Engineer: The target is an AraC family transcriptional regulator from Alphaproteobacteria: MTDLFNCNAADPTIAGSQWVYWRPMIDGISELGLLRGRGSELAMHFHEEFQVTFVLAGRRALQLGDAVIELTSRRCACIPAWTPHRSLEGSSDLVSVNAYLPAGDYAVSAMQAEIEREWRMVEGFEWRDLAALIRAHKGGCAADRSIALRPDRQESVSRRASRTGQSREGFSRAFAKRYGMPPHAFELIGRLNRARDLLRAGEAVAATAAETGFADQSHLGRWFRRAFGATPGRYRLG

The starting minibinder is: GEEELKKILRFLFNLFLAYFDDSDFSNEEIEKQFESFMDHLYFLFATNEDDKKVFKKMNKKFTKELKEHLAQ

Backbone model:
């Protein structure tokens, strides 16, 4: 079996344990993921939030499907909700911010271009209007809405494969082509996203591991860190 | 360097302000959220003595700016 999470990220030092999440105390408000230095490499994952990634210093690379997007200072990337993506290892002087926004359709290319234009045109760019700029592009150019991997149904991938009559290999290949990752990885990331929800709600890490089907806190912690960069305990404190 | 860290912290402070610009939070709640935000930034950025000095200076400056902003 090819390991979908073929991630060579070394265990970072305490200073290199670089992902910090912060979120306001009100429902429906997005969170910020803050990254400094080495340890930017993450496994392929998805989430329901729309993501804007800003690079404030250094360089960072993101993989979206087969494409690699390289970002340097004063550049950003927009990642639609439910889009599989992977953070690659960046420069040692990297400073980057992920802003996680409410799910929705956004005019991705237009929004990205306008953010970067404003950032480049105004020395000391005033970000007070960033939220308004983002809102202005929500739903405004939805001619071709992004297809989400959102699993509204609770049917397991195995049950779906059996119901369709395909071989497991054939189903897995078709699934990966459509959804950007094998069924096993898709299910694992789904459990990790549920863990994020429980931790945001204040659940203890041990209870979260049990409720999301991980053997123990250590098992949850290894995968959670590979996908999201922070330990479950640190994430919970955000 | 010092000047780059100041610019990074300024960006993050402006992002904080924009985040709450349309909110219904009271000034007290915004100040509490600001303290939390700055604590997270301290963890991320204040890893040596020179950076700690810059961070503390900017935290004091941003605290004053926030209070002036909220008093409007």
């Amino acid at each position: 079996m090819t390991d979908l999470f073929n991630c060579n990220a070394a265990d970072p030092t305490i200073a290199g344990s670089q992902w910090v999440y912060w979120r306001p105390m009100i429902d429906g408000i997005s969170e910020l993921g803050l990254l400094r230095g080495r340890g930017s490499e993450l496994a392929m994952h998805f989430h329901e939030e729309f993501q804007v990634t800003f690079v404030l210093a250094g360089r960072r690379a993101l993989q979206l499907g087969d494409a690699v997007i390289e970002l340097t200072s004063r550049r950003c990337a927009c990642i639609p909700a439910w889009t599989p993506h992977r953070s690659l290892e960046g420069s040692s002087d990297l400073v980057s911010v992920n802003a996680y926004l409410p799910a929705g359709d956004y005019a991705v290319s237009a929004m990205q271009a306008e953010i970067e234009r404003e950032w480049r045109m105004v020395e000391g760019f005033e970000w007070r209007d960033l939220a308004a700029l983002i809102r202005a592009h929500k739903g405004g150019c939805a001619a071709d809405r992004s297809i989400a991997l959102r699993p509204d149904r609770q049917e397991s991938v195995s049950r779906r494969a059996s119901r369709t009559g395909q071989s497991r290999e054939g189903f897995s290949r078709a699934f990966a082509k459509r959804y950007g990752m094998p069924p096993h990885a898709f299910e694992l990331i789904g459990r990790l996203n549920r863990a994020r929800d429980l931790l945001r709600a204040g659940e203890a890490v041990a209870a979260t591991a049990a409720e999301t089907g991980f053997a123990d806190q250590s098992h949850l912690g290894r995968w959670f860190r590979r996908a999201f960069g922070a330990t479950p305990g640190r994430y919970r404190l955000g | 360097g010092e000047e780059e860290l100041k610019k990074i912290l300024r960006f993050l402070f402006n992002l904080f302000l924009a985040y709450f610009d349309d909110s219904d939070f009271s000034n007290e709640e915004i100040e509490k959220q600001f303290e939390s935000f700055m604590d997270h930034l301290y963890f991320l950025f204040a890893t040596n003595e020179d950076d700690k000095k810059v961070f503390k200076k900017m935290n004091k400056k941003f605290t004053k700016e926030l209070k002036e902003h909220l008093a409007q």

Analyst: All structures and outcomes here are computed predictions, untested by experiment.

Engineer: Would the F11W+F37I variant bind the target less well than the start?

Analyst: Yes, it is predicted to bind less well, so the start remains the running best. Binder F11 rests against target L56, W119 and W127, and binder F37 against target W22. The variant has no reliable placement, so contacts cannot explain the decline.

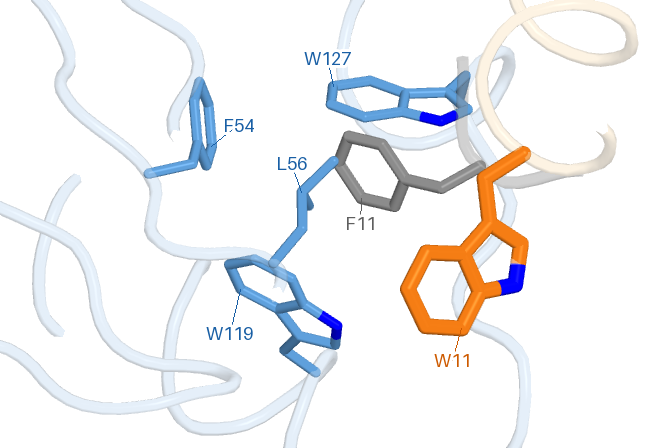
F11W beside target F54, L56, W119 and W127, with the old side chain gray, the new one orange and target residues blue. These views use one predicted model apiece and draw its polar contacts as dashes; the description keeps to bonds found in a majority of the models.

Engineer: Does F11V+N14F+H40W+D51Q make it bind better?

Analyst: No, predicted binding is far worse, and the start stays. The pose is uncertain, but valine may underfill binder F11's hydrophobic site, and neutral glutamine cannot keep binder D51's salt bridge to target R36.

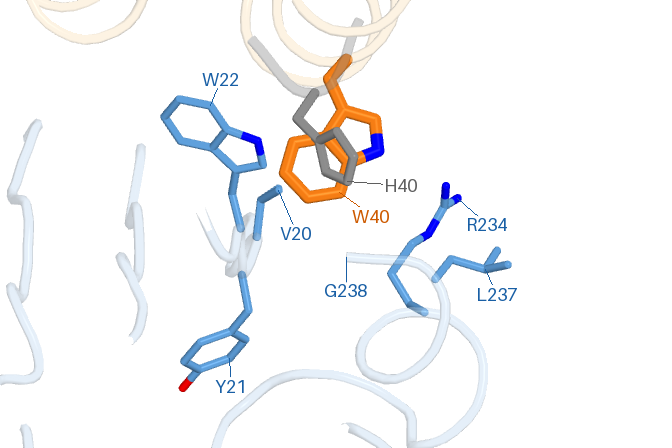
H40W beside target V20, W22 and L237.

Engineer: Compared with the running best, does A18G+F20Y improve binding?

Analyst: Yes, predicted binding improves greatly, and both changes carry forward. Binder F20 only grazes target W22 and P24. Tyrosine packs against both and target I26, and hydrogen-bonds to the P24 backbone. Glycine gives up alanine's packing on target W127 and R128. The added hydroxyl plausibly suits this loop, though neither change is isolated.

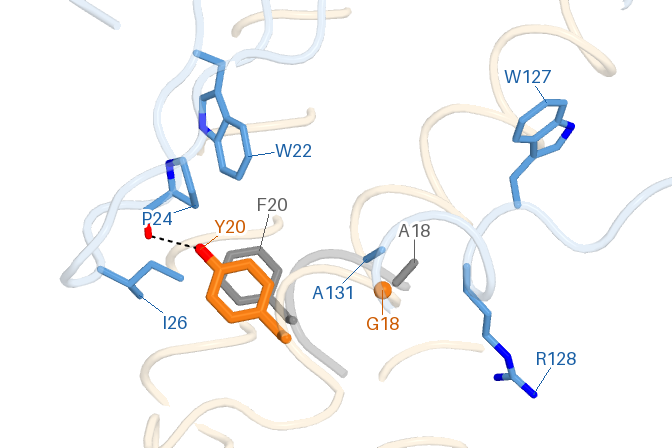
F20Y and A18G beside target W22, P24, I26 and R128.

Engineer: Would L15M+D39S bind less well than the running best?

Analyst: No, it is predicted to bind better and becomes the running best. Methionine trades leucine's packing on target L32 for light contact with target W127 and L130, while binder L12 gains target L34. Binder position 39 has no lasting contact either way. These contacts don't clearly explain the gain.

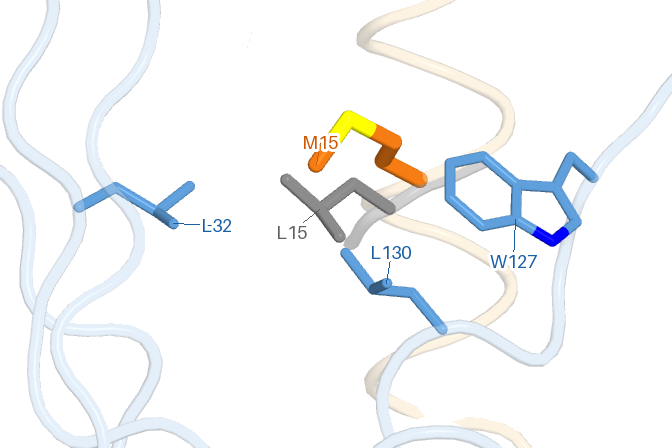
L15M beside target L32, W127 and L130.

Engineer: Does Y19E+F45Y make it bind better?

Analyst: No, modelled binding is far worse, with a different pose. Binder position 19 leaves target W22, I29 and L32 and bonds to the backbone of target D27, perhaps because a charge suits that hydrophobic patch poorly. Binder position 45 loses target V95 and its backbone hydrogen bond to target R36.

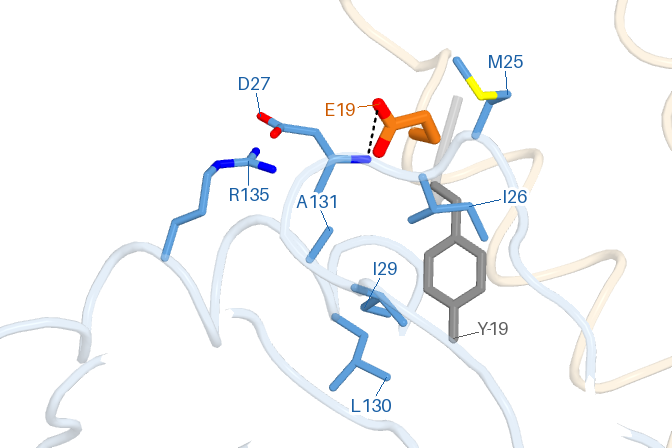
Y19E beside target I26, D27 and I29.

Engineer: Against the running best, does M15W+F16M+H40Y+F45Q improve binding?

Analyst: No, predicted binding declines sharply. Binder W15 reaches target I29, A99 and L130, but binder M16 loses phenylalanine's contact with target W22. The pose shifts, possibly to accommodate tryptophan, and binder S36 loses its hydrogen bond to that same W22.

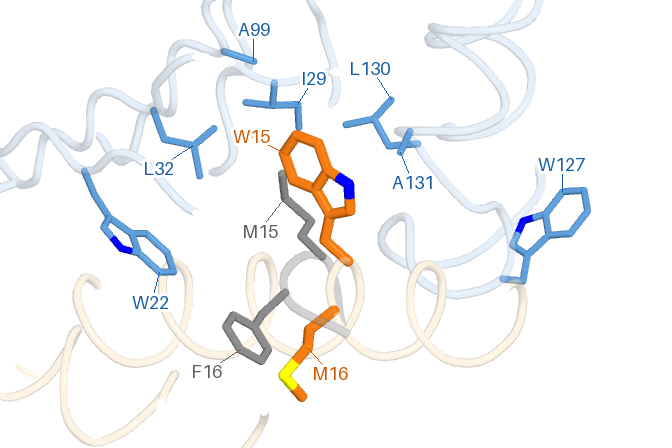
M15W and F16M beside target W22, I29, A99 and L130.

Engineer: Would E4L+S36W+H40F+A46E bind less well?

Analyst: Yes, far less well in the predictions, with no dependable pose. Binder S36 and H40 both meet target W22 in the running best, so tryptophan in place of the small serine may crowd that spot.

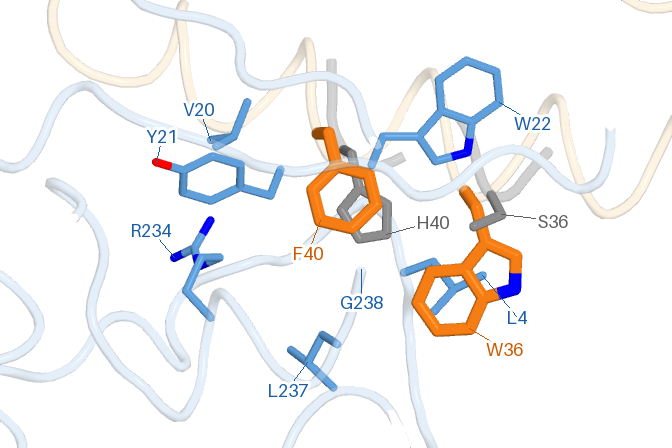
H40F and S36W beside target V20, W22 and G238.

Engineer: Does L12W+L17Q make it bind better?

Analyst: No, it is expected to bind far worse, and its placement is unresolved. Binder L12 lies against target L34 and L56, while binder L17 has no stable contact. Tryptophan may be too bulky for that strand surface.

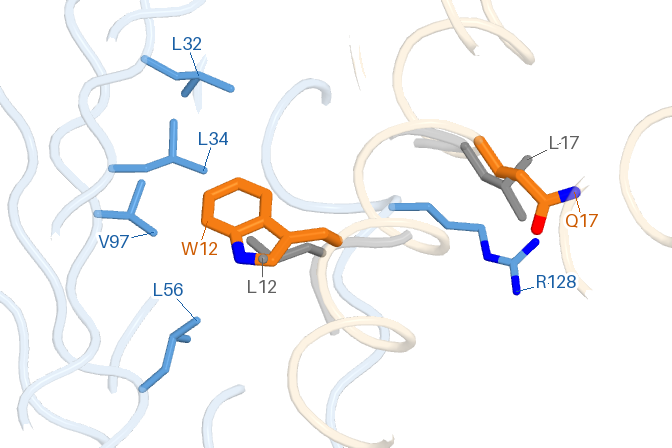
L12W and L17Q beside target L34, L56 and R128.

Engineer: Compared with the running best, does L12Q+F37L improve binding?

Analyst: No, computed binding falls steeply, without a trustworthy pose. Glutamine would bring a polar amide to target L34 and L56, and leucine removes an aromatic partner of target W22. Either could contribute.

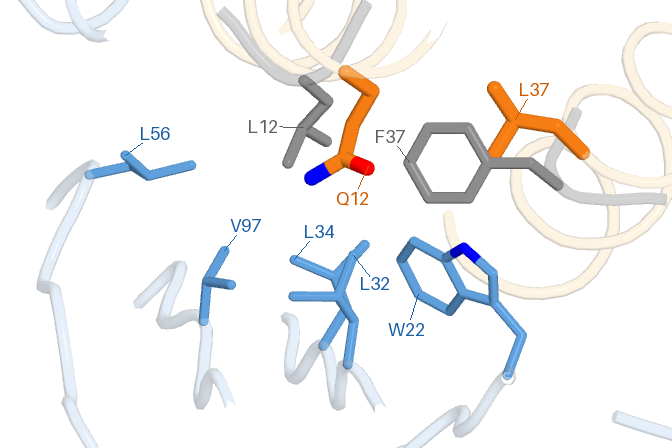
L12Q and F37L beside target W22, L34 and L56.

Engineer: Would N14E+Y19I+H40K+N59L bind less well?

Analyst: No, it is predicted to bind better, and all four changes carry forward. Binder E14 gains a salt bridge to target R128, despite the like charge of target E126 nearby. Binder I19 keeps target W22 and I29. Binder K40 retains packing on target V20 and W22 and adds a hydrogen bond to target L237's backbone, while binder L59 has no steady contact. The new polar bonds may help, but their effects aren't separated.

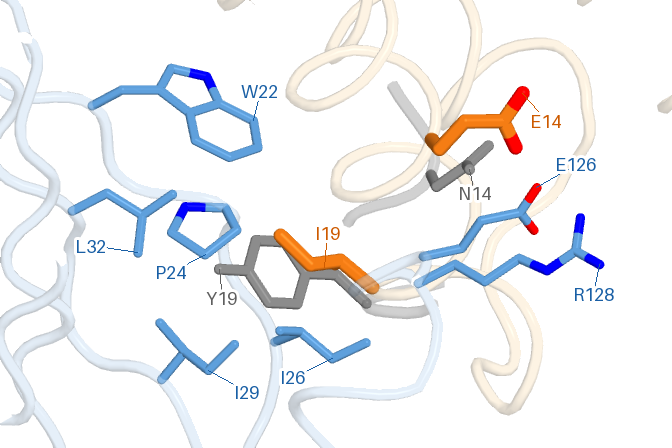
Y19I and N14E beside target W22, I29, E126 and R128.

Engineer: Does L12F+E14Y+L17E+F55Y make it bind better?

Analyst: No, predicted binding stays about the same, so the running best stands. Binder F12 keeps leucine's contacts and adds target V95 and V97. The salt bridge to target R128 passes from binder position 14 to 17, while binder L44 loses packing on target R36. Gains and losses may cancel.

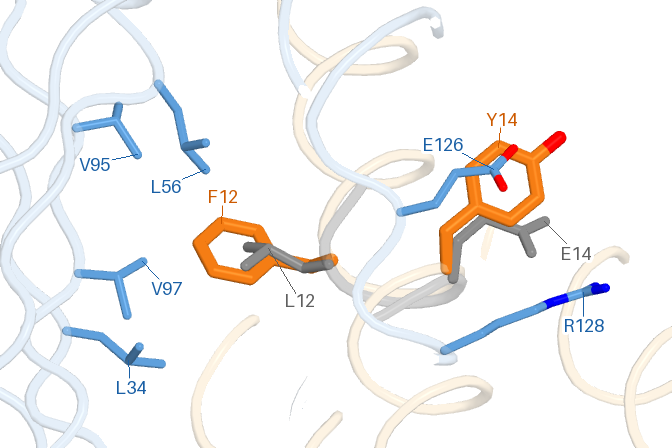
L12F and E14Y beside target L34, V95, V97 and R128.

Engineer: Against the running best, does F34L+K40S improve binding?

Analyst: No, modelled binding is on a par, and neither change is kept. Binder position 34 has no regular contact. Serine only brushes target V20 and W22 and lacks lysine's hydrogen bond, and binder D51 loses its salt bridge to target R36. Those interactions appear dispensable here.

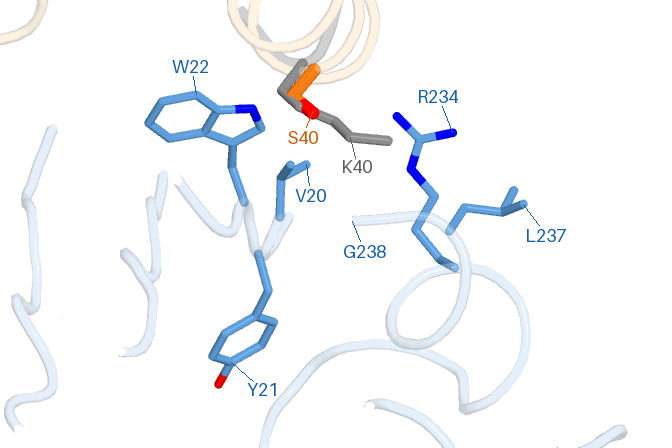
K40S beside target V20, W22 and L237.

Engineer: Would E14H+I19E bind less well?

Analyst: Yes, predicted binding is far weaker. Histidine loses the salt bridge to target R128. Glutamate again leaves target W22 and I29, now bonding to target M25's backbone, and binder Y20 loses its hold on target W22 and P24. This again suggests binder position 19 should be hydrophobic.

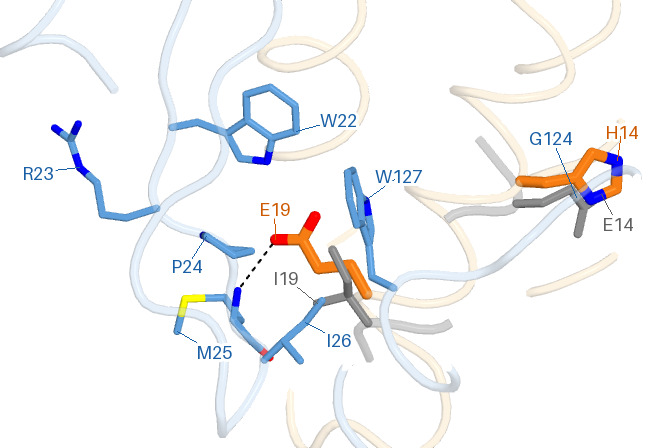
I19E and E14H beside target W22, P24, M25 and I26.

Engineer: Does F25V+F37L+K40H+L44W make it bind better?

Analyst: No, it is predicted to bind worse. Binder W44 exchanges leucine's backbone hydrogen bond to target R36 for a bond to target Q18's backbone. Histidine loses the bond to target L237, and binder F11 and L12 lose target F54 and L56, respectively. The changes may together disturb how the first helix sits.

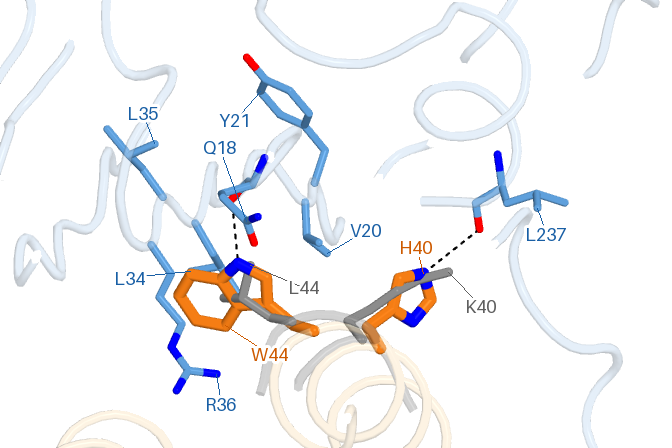
L44W and K40H beside target Q18, V20, R36 and L237.

Engineer: Compared with the running best, does Q33Y+K40P improve binding?

Analyst: No, computed binding declines. Tyrosine settles against target M25, but proline keeps only target V20, losing W22 and L237. Since serine is tolerated at binder position 40, proline's tendency to distort helices seems a likelier cause than the lost contacts.

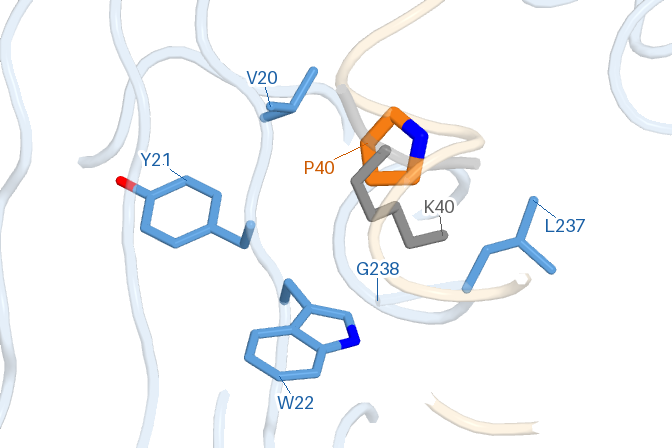
K40P beside target V20, W22 and L237.

Engineer: Would F11Y+E14M bind less well?

Analyst: No, it is expected to bind about as well, though it isn't kept. Tyrosine leaves target F54, L56, W119 and W127 for G124. Methionine replaces the salt bridge to target R128 with a hydrogen bond between backbones. The contacts don't explain why losing that packing costs so little.

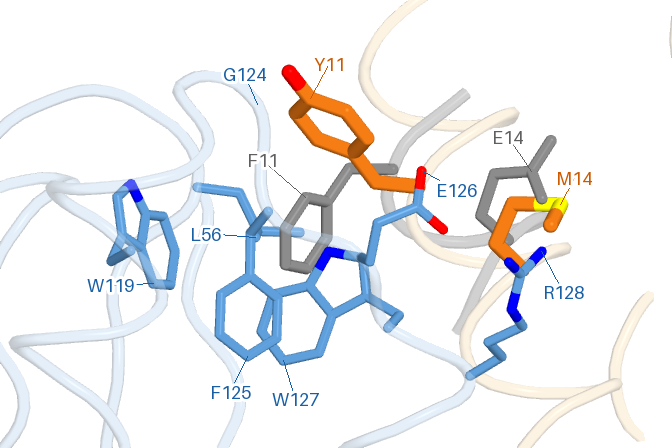
F11Y and E14M beside target W119, G124, W127 and R128.

Engineer: Does F25Y+L44E make it bind better?

Analyst: No, predicted binding is far worse. Tyrosine adds a hydrogen bond to target M25's backbone. Glutamate still reaches target V20 and R36 but loses Q18, L34 and L35, and binder F11, L12 and S36 also lose contacts. Leucine's nonpolar bulk probably suits these strands better than a charge.

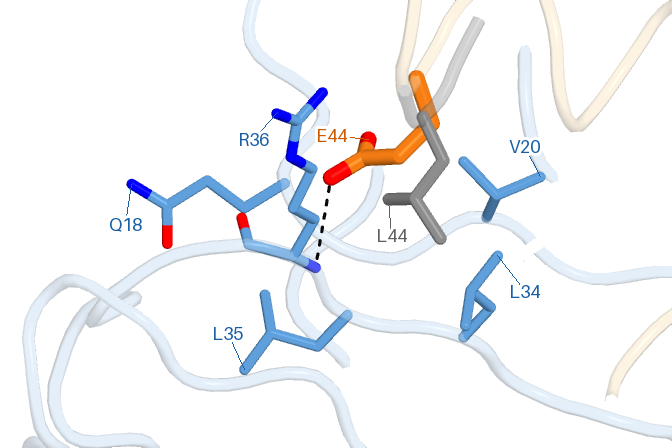
L44E beside target Q18, V20, L34, L35 and R36.

Engineer: Which design is best overall?

Analyst: The one carrying N14E+L15M+A18G+Y19I+F20Y+D39S+H40K+N59L, predicted to bind far better than the start, with a confidently modelled interface: GEEELKKILRFLFEMFLGIYDDSDFSNEEIEKQFESFMSKLYFLFATNEDDKKVFKKMLKKFTKELKEHLAQ

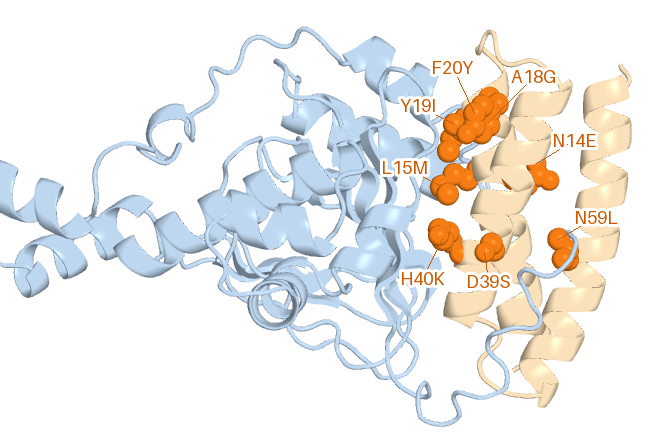
The final complex, with the target pale blue, the binder pale orange and side chains that differ from the start as orange spheres.

Engineer: What does this target want from a binder?

Analyst: The changes come in groups, so individual preferences are inferred. The predictions favor hydrophobic coverage of the target's strands by binder I8, L44, F45 and leucine or phenylalanine at 12. Binder position 11 accepts phenylalanine or tyrosine.

They also favor surrounding target W22 with binder F16, F37, a hydrophobic residue at 19, a small hydrogen-bonding S36, and Y20, which reaches target P24's backbone. Binder E14 and K40 supply polar bonds but appear replaceable.

On the binder, the predictions argue against glutamate at 19 or 44, tryptophan or glutamine at 12, proline at 40, and giving up the aromatic ring at 37.